The target was the intracellular proteinase inhibitor of Planifilum fulgidum.

Target sequence: MAFRLTLENVGESPVRLTDQRARLSVGYLKEEQGVWEQELDALAGVTIPPGKSVQATATWRVDVPPGKYMVFLKGLTFSADGKQKLQDVGLGLFFVP

Starting antibody Fv, numbered sequentially along each chain: VH: EVQLLESGGGLVRPGGSLRLSCAASEFSSFPYLMVWVRQAPGKGLEWVSAISRSSDNTYYADSVKSRFTISRDNSKNTLYLQMNSLRAEDTAVYYCARAMIGPHPTIRLWGRGTLVTVSS VL: QSVLTQPPSVSAAPGQKVAVSCSGSSSNIGANSVSWYQQLPGTAPKLLIYDTSDRPSGIPDRFSGSKSGTSATLGITGLQTGDEADYYCGTWDDSLGRYVFGGGTRLTVL

Predicted complex (target, then binder):
């Protein structure tokens, strides 16, 4: 399974992602159990100007039973308006056939 | 298994203050919010406040804004609700809860509640 | 007034079925998954249905959920006296930027 993540800065100020690597994570929804994650090197240290985006990709060799899974971004750390922030972002649900 | 244990409820006069605590263990790999939900005697559930895992985002119901402050201890998974300027309508059982965040938010884990009574 | 509207009460005999409705808007039920919570007398709420129609482990399949448009429905079949409880719907509201509950429905099993 291939993931493509696009982060868009919809604000009016630059967003500076820190050198800490966010992780793209997958979990089994029924049990809230993490099953896979990957660090996203492409996001580290990137500045996103207003109205611009950055992309990162990951590939997961699916090794889990059929079911409903959630993909989320864990530990996104960035500076905005002079403040440092940490966010976890739920990205969506998908079914493993 | 993760469990939530509230404490700090009690009887207080109008205008008084209380601080609620909730001890939470960390077992979830998922991102979550910690939440306070209250239920007045014989009434329904009311969302009160929420805080993100990192404490960077907080939310308050209009009925408690400026009077209540949600926080968490940065050394462990302990959630607090500082309640100031208490009123009779704040009388309720207060539940600590944990919600999965994302496009499909839900409250999966509930504590057993702590009673706050605001009375003369 | 609750953001989500539920009937105050429903009742049926043991072995029968009921539906509990939850009416909302395009900014809540119309946009987001619905959860249902069961509150037995004198206890804390517990999750009954998540993601509109899914059951956590330990919830029997006689409990079901669905939604259509801006309304959601909890179905309970094979009613038992132990199902006598208050039932709440809940979801996120995009306009209010917060989680919202229905006013609750008291199920009586006669």
């Amino acid at each position: 399974m291939a993931f493509r993540l696009t982060l868009e800065n919809v604000g009016e100020s630059p967003v500076r992602l820190t050198d800490q690597r966010a992780r793209l994570s997958v979990g089994y929804l029924k049990e809230e159990q993490g099953v896979w994650e990957q660090e996203l090197d492409a996001l580290a240290g990137v500045t996103i100007p207003p109205g611009k985006s950055v992309q990162a990709t990951a590939t997961w060799r699916v090794d889990v039973p059929p079911g409903k899974y959630m993909v989320f971004l864990k530990g996104l750390t960035f500076s905005a308006d002079g403040k440092q922030k940490l966010q976890d972002v739920g990205l969506g649900l998908f079914f493993v056939p | 298994e993760v469990q939530l244990l509230e404490s700090g409820g009690g009887l207080v006069r109008p205008g008084g203050s209380l601080r609620l605590s909730c001890a939470a263990s960390e077992f979830s790999s998922f991102p979550y919010l910690m939440v306070w939900v209250r239920q007045a005697p014989g009434k329904g559930l009311e969302w009160v406040s929420a805080i993100s895992r990192s404490s960077d985002n907080t939310y308050y119901a209009d009925s408690v804004k400026s009077r209540f402050t949600i926080s968490r201890d940065n050394s462990k998974n302990t959630l607090y609700l500082q309640m100031n300027s208490l009123r009779a309508e704040d009388t309720a059982v207060y539940y600590c809860a944990r919600a999965m965040i994302g496009p499909h938010p839900t409250i999966r884990l509930w504590g057993r509640g702590t009673l706050v009574t605001v009375s003369s | 007034q609750s953001v989500l509207t539920q009937p105050p009460s429903v009742s049926a005999a043991p072995g029968q079925k009921v539906a509990v409705s939850c009416s909302g808007s395009s900014s809540n039920i119309g946009a987001n998954s619905v959860s249902w919570y069961q509150q037995l007398p004198g206890t804390a709420p517990k999750l009954l249905i998540y993601d509109t129609s899914d059951r956590p482990s330990g919830i029997p399949d006689r409990f079901s959920g669905s939604k259509s448009g801006t309304s959601a429905t909890l179905g309970i079949t094979g009613l038992q006296t132990g199902d006598e409880a208050d039932y709440y719907c809940g979801t996120w509201d995009d306009s209010l930027g917060r989680y919202v509950f229905g006013g609750g429905t008291r199920l009586t099993v006669l």

All structures and effects on binding below were a prediction model's best guesses, not measurements.

## Step 1: VH N57D + R108Q

Benchmarked against the starting design, the first template, the VH N57D + R108Q variant ranked lower for predicted binding. VH Arg108, in CDR-H3, had formed a salt bridge with target Glu32 and hydrogen bonds to the target backbone at Leu29 and Lys30. VH Asn57, in CDR-H2, had only grazed target Gln87. The variant could not be placed reliably. A shorter, neutral glutamine cannot form the salt bridge, a plausible cause, though the mutations were not separated.

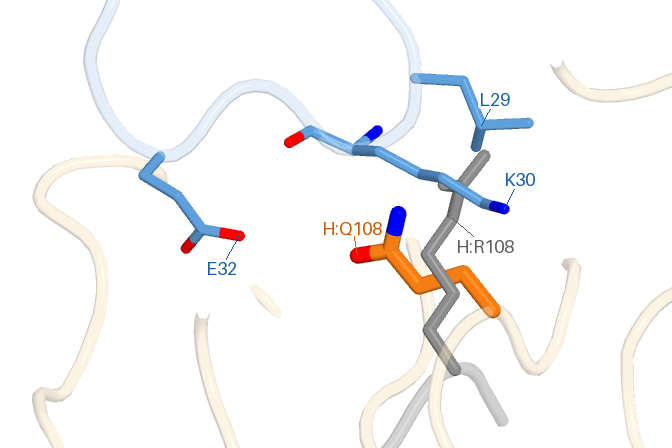
VH R108Q near target Leu29, Lys30 and Glu32, with the old side chain gray, the new one orange and target residues blue. Each close-up shows one of several predicted models, with close polar atoms joined by dashes; only those that persist from model to model count as bonds in the text.

## Step 2: VL D51M + R55K

Engineered into the template, VL D51M + R55K greatly loosened predicted binding. In CDR-L2, VL Asp51 had paired with target Lys68, while VL Arg55 had only brushed target Lys30. No dependable complex emerged. Lysine kept the charge at VL 55, so methionine's removal of the acid facing target Lys68 seemed the likelier cost.

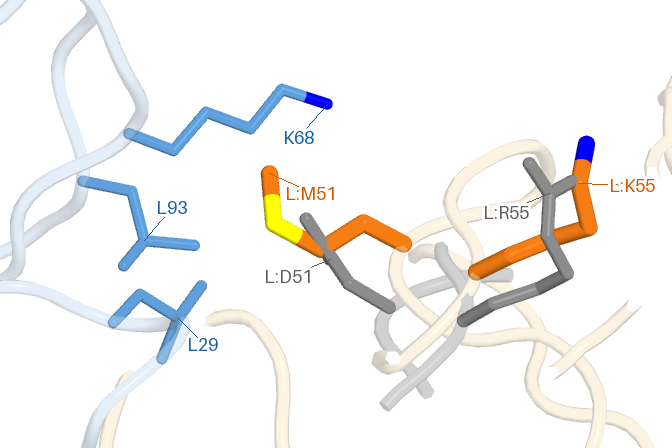
VL D51M + R55K with target Leu29, Lys68 and Leu93.

## Step 3: VH S54P + VL D54A

The predicted affinity conferred by VH S54P + VL D54A trailed far behind the template's. VH Ser54, in CDR-H2, had rested against target Leu86 and hydrogen-bonded to its backbone, and VL Asp54 had made a second salt bridge to target Lys68. The new binding mode was uncertain. Proline has no hydrogen-bond donor and alanine no charge, so either could have removed a polar anchor.

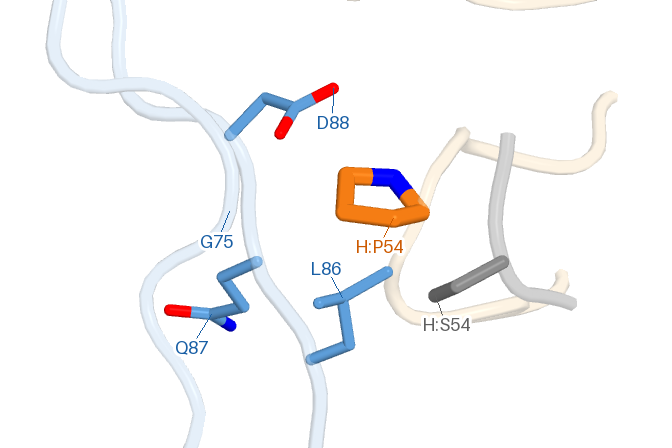
VH S54P overlaid on the template's pose, with target Gly75, Leu86, Gln87 and Asp88.

## Step 4: VH M100L + VL T52N

VH M100L + VL T52N amounted to a downgrade in predicted binding. In CDR-H3, VH Met100 had leaned on target Leu29, whereas the branched leucine met target Met70. VL 52 made no consistent target contact as either residue. Two hydrogen bonds disappeared elsewhere, from VH Ser54 to the target Leu86 backbone and from VL Ser57 to target Glu31. Those losses may explain the decline, but could not be assigned to either mutation.

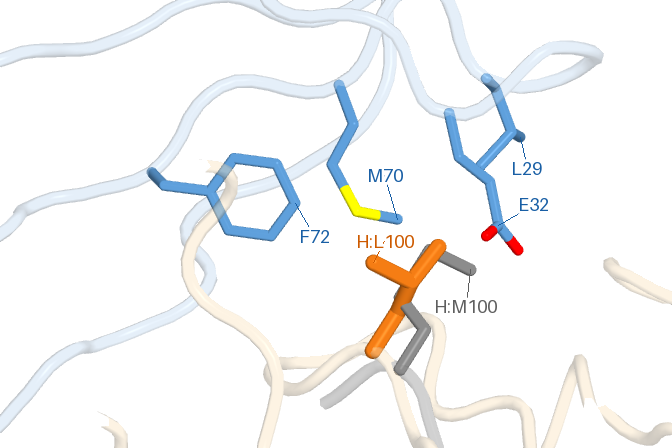
VH M100L with target Leu29, Glu32, Met70 and Phe72.

## Step 5: VH P31T + VL D51Y

Incorporating VH P31T + VL D51Y was predicted to reduce affinity sharply. VH Pro31, in CDR-H1, had sat against target Phe72 and Asp88, and the variant gave no trustworthy contacts for comparison. Threonine may have relaxed a loop that proline held in shape. Tyrosine at VL 51, like methionine earlier, also removed a negative charge opposite target Lys68.

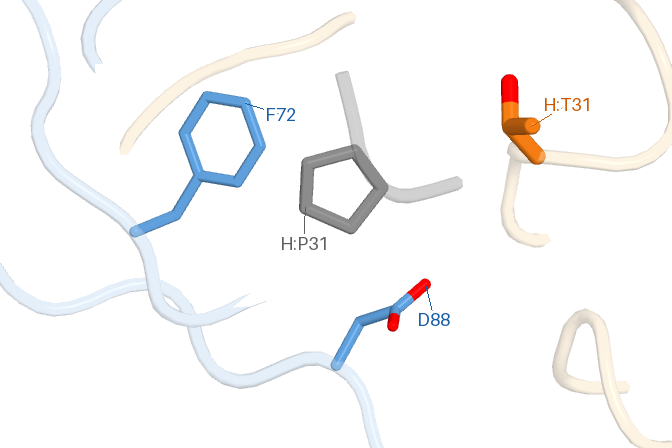
VH P31T overlaid on the template's pose, with target Phe72 and Asp88.

## Step 6: VH F30Y + VH D56F + VL Y50E

VH F30Y + VH D56F + VL Y50E on the binder: predicted binding far down versus the template. VH Phe30 had nestled among target Gly27, Leu29, Glu32, Gln33, Met70 and Phe72. VH Asp56 had lain against target Lys85 and hydrogen-bonded to the neighbouring Leu86 backbone, while framework residue VL Tyr50 had covered target Leu29.

The variant found no convincing orientation. Each mutation carried a possible cost: a hydroxyl in a largely nonpolar site, a ring in place of a hydrogen-bond acceptor, and a charge beside a leucine.

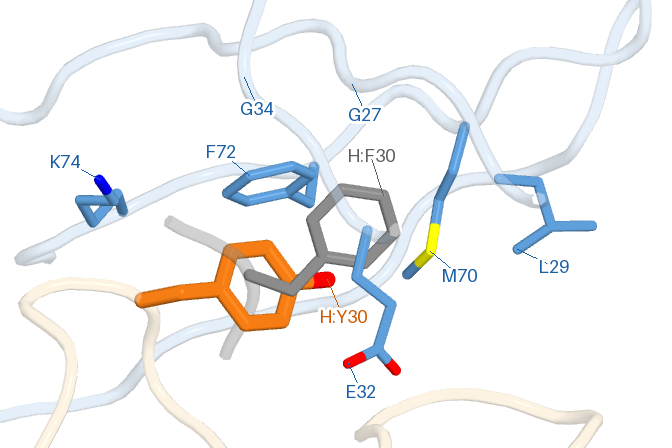
VH F30Y overlaid on the template's pose, with target Gly27, Leu29, Glu32, Gly34, Met70, Phe72 and Lys74.

## Step 7: VH S54F + N57H + R108K

Compared with the template, the VH S54F + N57H + R108K variant ranked far lower for modelled binding. Its contacts were unresolved. Phenylalanine replaced the small, hydrogen-bonding serine beside target Leu86, and histidine replaced a marginal contact with target Gln87. Lysine kept the charge of VH Arg108 but lacked its broad guanidinium group, which may have been needed to engage target Glu32 and the nearby backbone together.

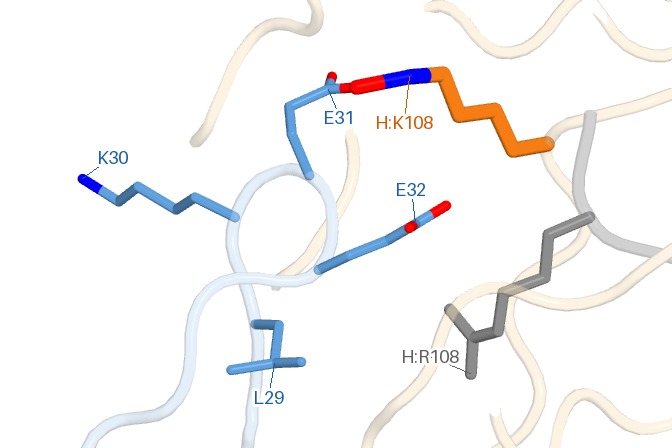
VH R108K with target Leu29, Lys30, Glu31 and Glu32.

## Step 8: VH N57D + M100L

Built into the template, VH N57D + M100L tightened predicted binding. VH Asp57 formed a salt bridge with target Lys85, where asparagine had only skimmed target Gln87. VH Leu100 again traded target Leu29 for Met70, keeping a hydrophobic partner.

An added charge pair and redirected packing could both have helped. Each mutation had already appeared in a losing pair, which cast suspicion on the earlier companions, VH R108Q and VL T52N, without showing that either present mutation helped alone. This variant became the template.

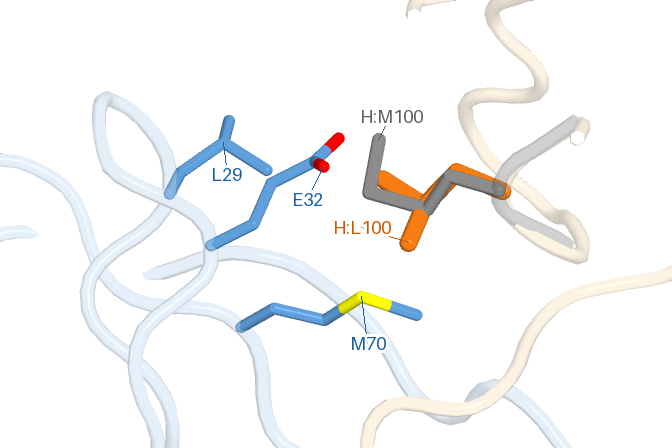
VH M100L with target Leu29, Glu32 and Met70.

## Step 9: VH F30L + S55G

The computed affinity conferred by VH F30L + S55G fell far short of the new template's. VH Phe30 had contacted target Gly27, Glu32, Gln33, Met70 and Phe72, whereas VH Ser55 had no regular partner. The variant could not be positioned with confidence. Leucine probably filled the site less well than a flat aromatic ring, although glycine might also have made CDR-H2 too flexible.

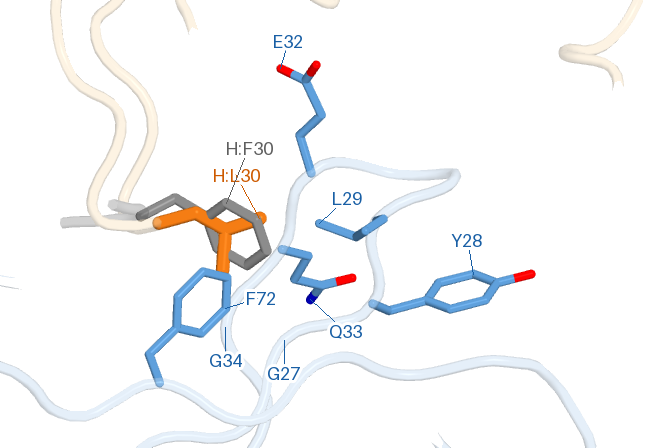
VH F30L with target Gly27, Tyr28, Leu29, Glu32, Gln33, Gly34 and Phe72.

## Step 10: VH Y32D + R108K

VH Y32D + R108K read as a major downgrade to predicted binding. Both original side chains had pressed against target Glu32, VH Tyr32 adding a hydrogen bond and VH Arg108 a salt bridge. No reliable arrangement was obtained for their replacements. Aspartate removed the ring and could have repelled the target glutamate, while lysine again gave up arginine's hydrogen-bonding geometry.

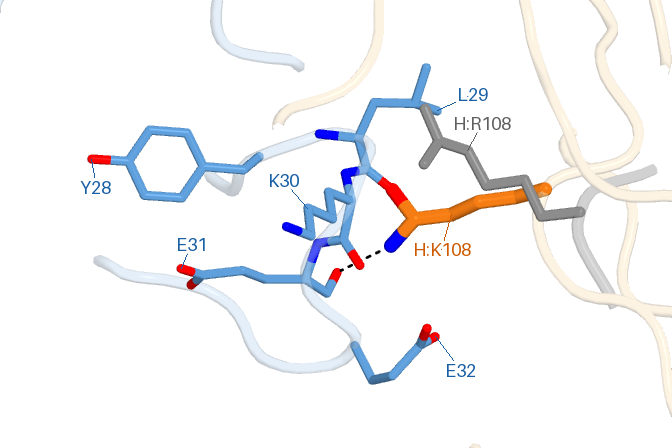
VH R108K with target Tyr28, Leu29, Lys30, Glu31 and Glu32.

## Step 11: VH S29D + F30L

Incorporating VH S29D + F30L greatly reduced expected affinity. VH Asp29 kept the hydrogen bond that serine had made to target Lys74, which used the binder's backbone. VH Leu30 still touched target Glu32, Gln33 and Phe72, but lost the ring's contacts with target Gly27 and Met70. This supported the inference that leucine underfilled the site, without excluding a cost from the new acid.

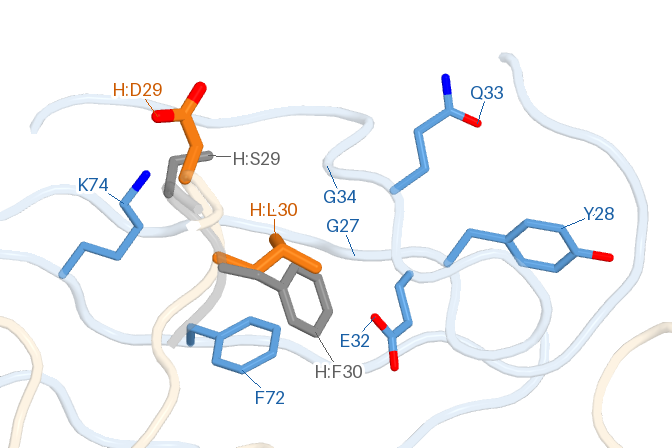
VH S29D + F30L with target Gly27, Tyr28, Glu32, Gln33, Gly34, Phe72 and Lys74.

## Step 12: VH S29D + VH F30L + VL S33G

VH S29D + VH F30L + VL S33G on the binder: modelled binding down versus the template. VH Asp29 lost the backbone hydrogen bond and only brushed target Gly34 and Lys74. VH Leu30 reached target Gly27, Glu32 and Phe72, but missed Gln33 and Met70.

The decline was milder than in step 11, and VL S33G was the only sequence difference, suggesting that glycine helped in this background. That CDR-L1 position had no persistent target contact before or after, so any benefit was presumably indirect.

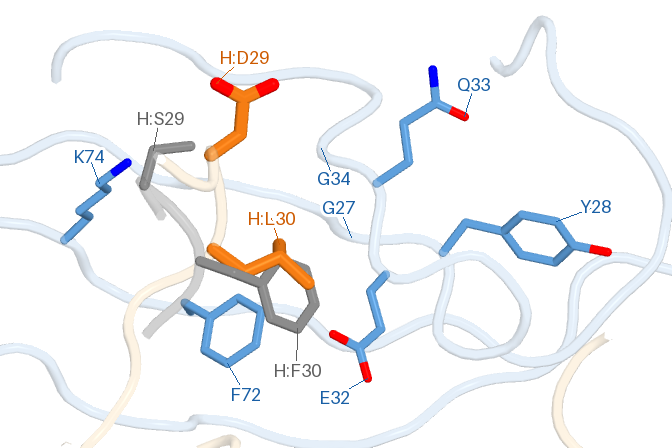
VH S29D + F30L beside target Gly27, Tyr28, Glu32, Gln33, Gly34, Phe72 and Lys74.

## Step 13: VH A99E + VH H104N + VL S33G

Benchmarked against the template, the VH A99E + VH H104N + VL S33G variant ranked higher for predicted binding. VH Asn104 lay against target Leu93 as histidine had, and neither VH 99 nor VL 33 consistently touched the target in either form. Direct contacts therefore did not explain the gain.

Nearby, VH Pro103 gained packing against target Leu93, while VH Ile101 left target Asp88. CDR-H3 may have settled differently, but no single mutation could be credited. All three were carried into the new template.

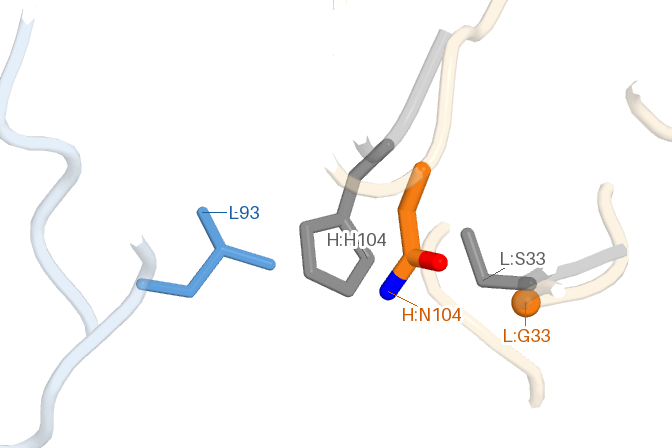
VH H104N + VL S33G with target Leu93.

## Step 14: VH R53P + P103F + R108N

Introduced into this template, VH R53P + P103F + R108N severely weakened predicted binding. VH Arg53 had lain along target Lys74 and formed a salt bridge with target Asp88. VH Pro103 had fitted against the target strand from Gly90 to Leu93, and VH Arg108 had by now retained only its hydrogen bond to the target Leu29 backbone.

The variant's placement was unreliable. Losing the charge at VH 53, crowding the strand with phenylalanine and shortening the donor at VH 108 were all plausible contributors.

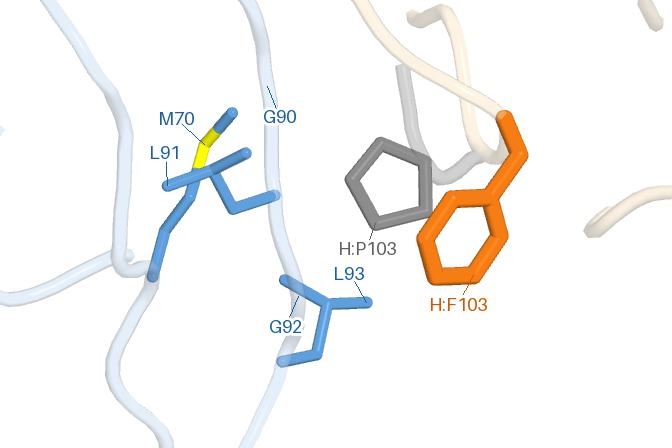
VH P103F overlaid on the template's pose, with target Met70, Gly90, Leu91, Gly92 and Leu93.

## Step 15: VH Y32N + D56Y

The expected affinity conferred by VH Y32N + D56Y lagged far behind the template's. No credible complex showed the new contacts. Asparagine was probably too short to reproduce the packing and hydrogen bond of VH Tyr32 with target Glu32, a limitation shared by the earlier aspartate. Tyrosine at VH 56, like phenylalanine before it, put a bulky ring where a small acid had seemed to suit target Lys85 and the Leu86 backbone.

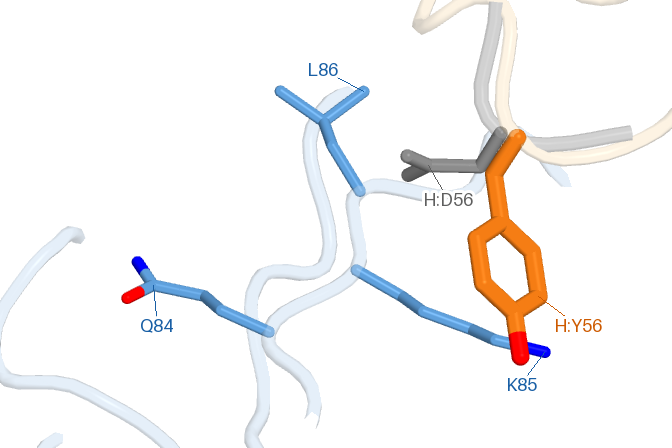
VH D56Y overlaid on the template's pose, with target Gln84, Lys85 and Leu86.

## Final design

The best design was the step 13 variant, carrying VH N57D + A99E + M100L + H104N and VL S33G. It ranked far above the start for predicted binding, and its interface was modelled with moderate confidence.

Final sequence: VH: EVQLLESGGGLVRPGGSLRLSCAASEFSSFPYLMVWVRQAPGKGLEWVSAISRSSDDTYYADSVKSRFTISRDNSKNTLYLQMNSLRAEDTAVYYCARELIGPNPTIRLWGRGTLVTVSS VL: QSVLTQPPSVSAAPGQKVAVSCSGSSSNIGANGVSWYQQLPGTAPKLLIYDTSDRPSGIPDRFSGSKSGTSATLGITGLQTGDEADYYCGTWDDSLGRYVFGGGTRLTVL

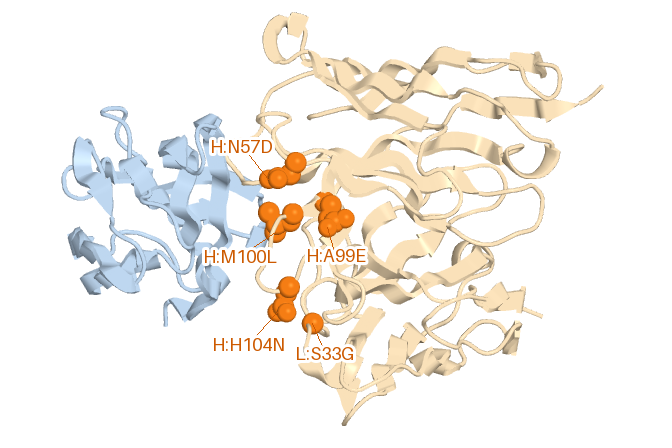
The final complex, with the target pale blue, the binder pale orange and side chains that differ from the start as orange spheres.

## What the predictions favored

The predictions favored a hydrophobic centre on target Met70 and Phe72, supplied by the aromatic VH Phe30, the rigid VH Pro31 and the aliphatic VH Leu100. Along target Gly90 to Leu93 they favored compact residues: VH Gly102 made a backbone-to-backbone hydrogen bond, with VH Pro103 and Asn104 packed alongside.

Around this centre, the preferred designs matched the target's charges. VL Asp51 and Asp54 paired with target Lys68, VH Arg53 with target Asp88, and VH Arg98 with target Glu32, which also accepted a hydrogen bond from VH Tyr32. The small, polar VH Ser54 and Asp56 held the target Leu86 backbone, while the longer VH Arg108 and VL Tyr50 reached the target backbone at Leu29 and Lys30. VH Asp57 was retained, although its salt bridge to target Lys85 did not persist in the final model. VH Glu99 and VL Gly33 were retained without any steady target contact.

The predictions disfavored variants that put leucine or tyrosine at VH 30, neutralized either CDR-L2 acid, shortened VH Tyr32, replaced VH Arg53 or Arg108, or placed aromatic rings at VH 54, 56 or 103. Because the mutations were always tested in combination, these cautions remained inferences, best supported where the same position recurred in several losing variants.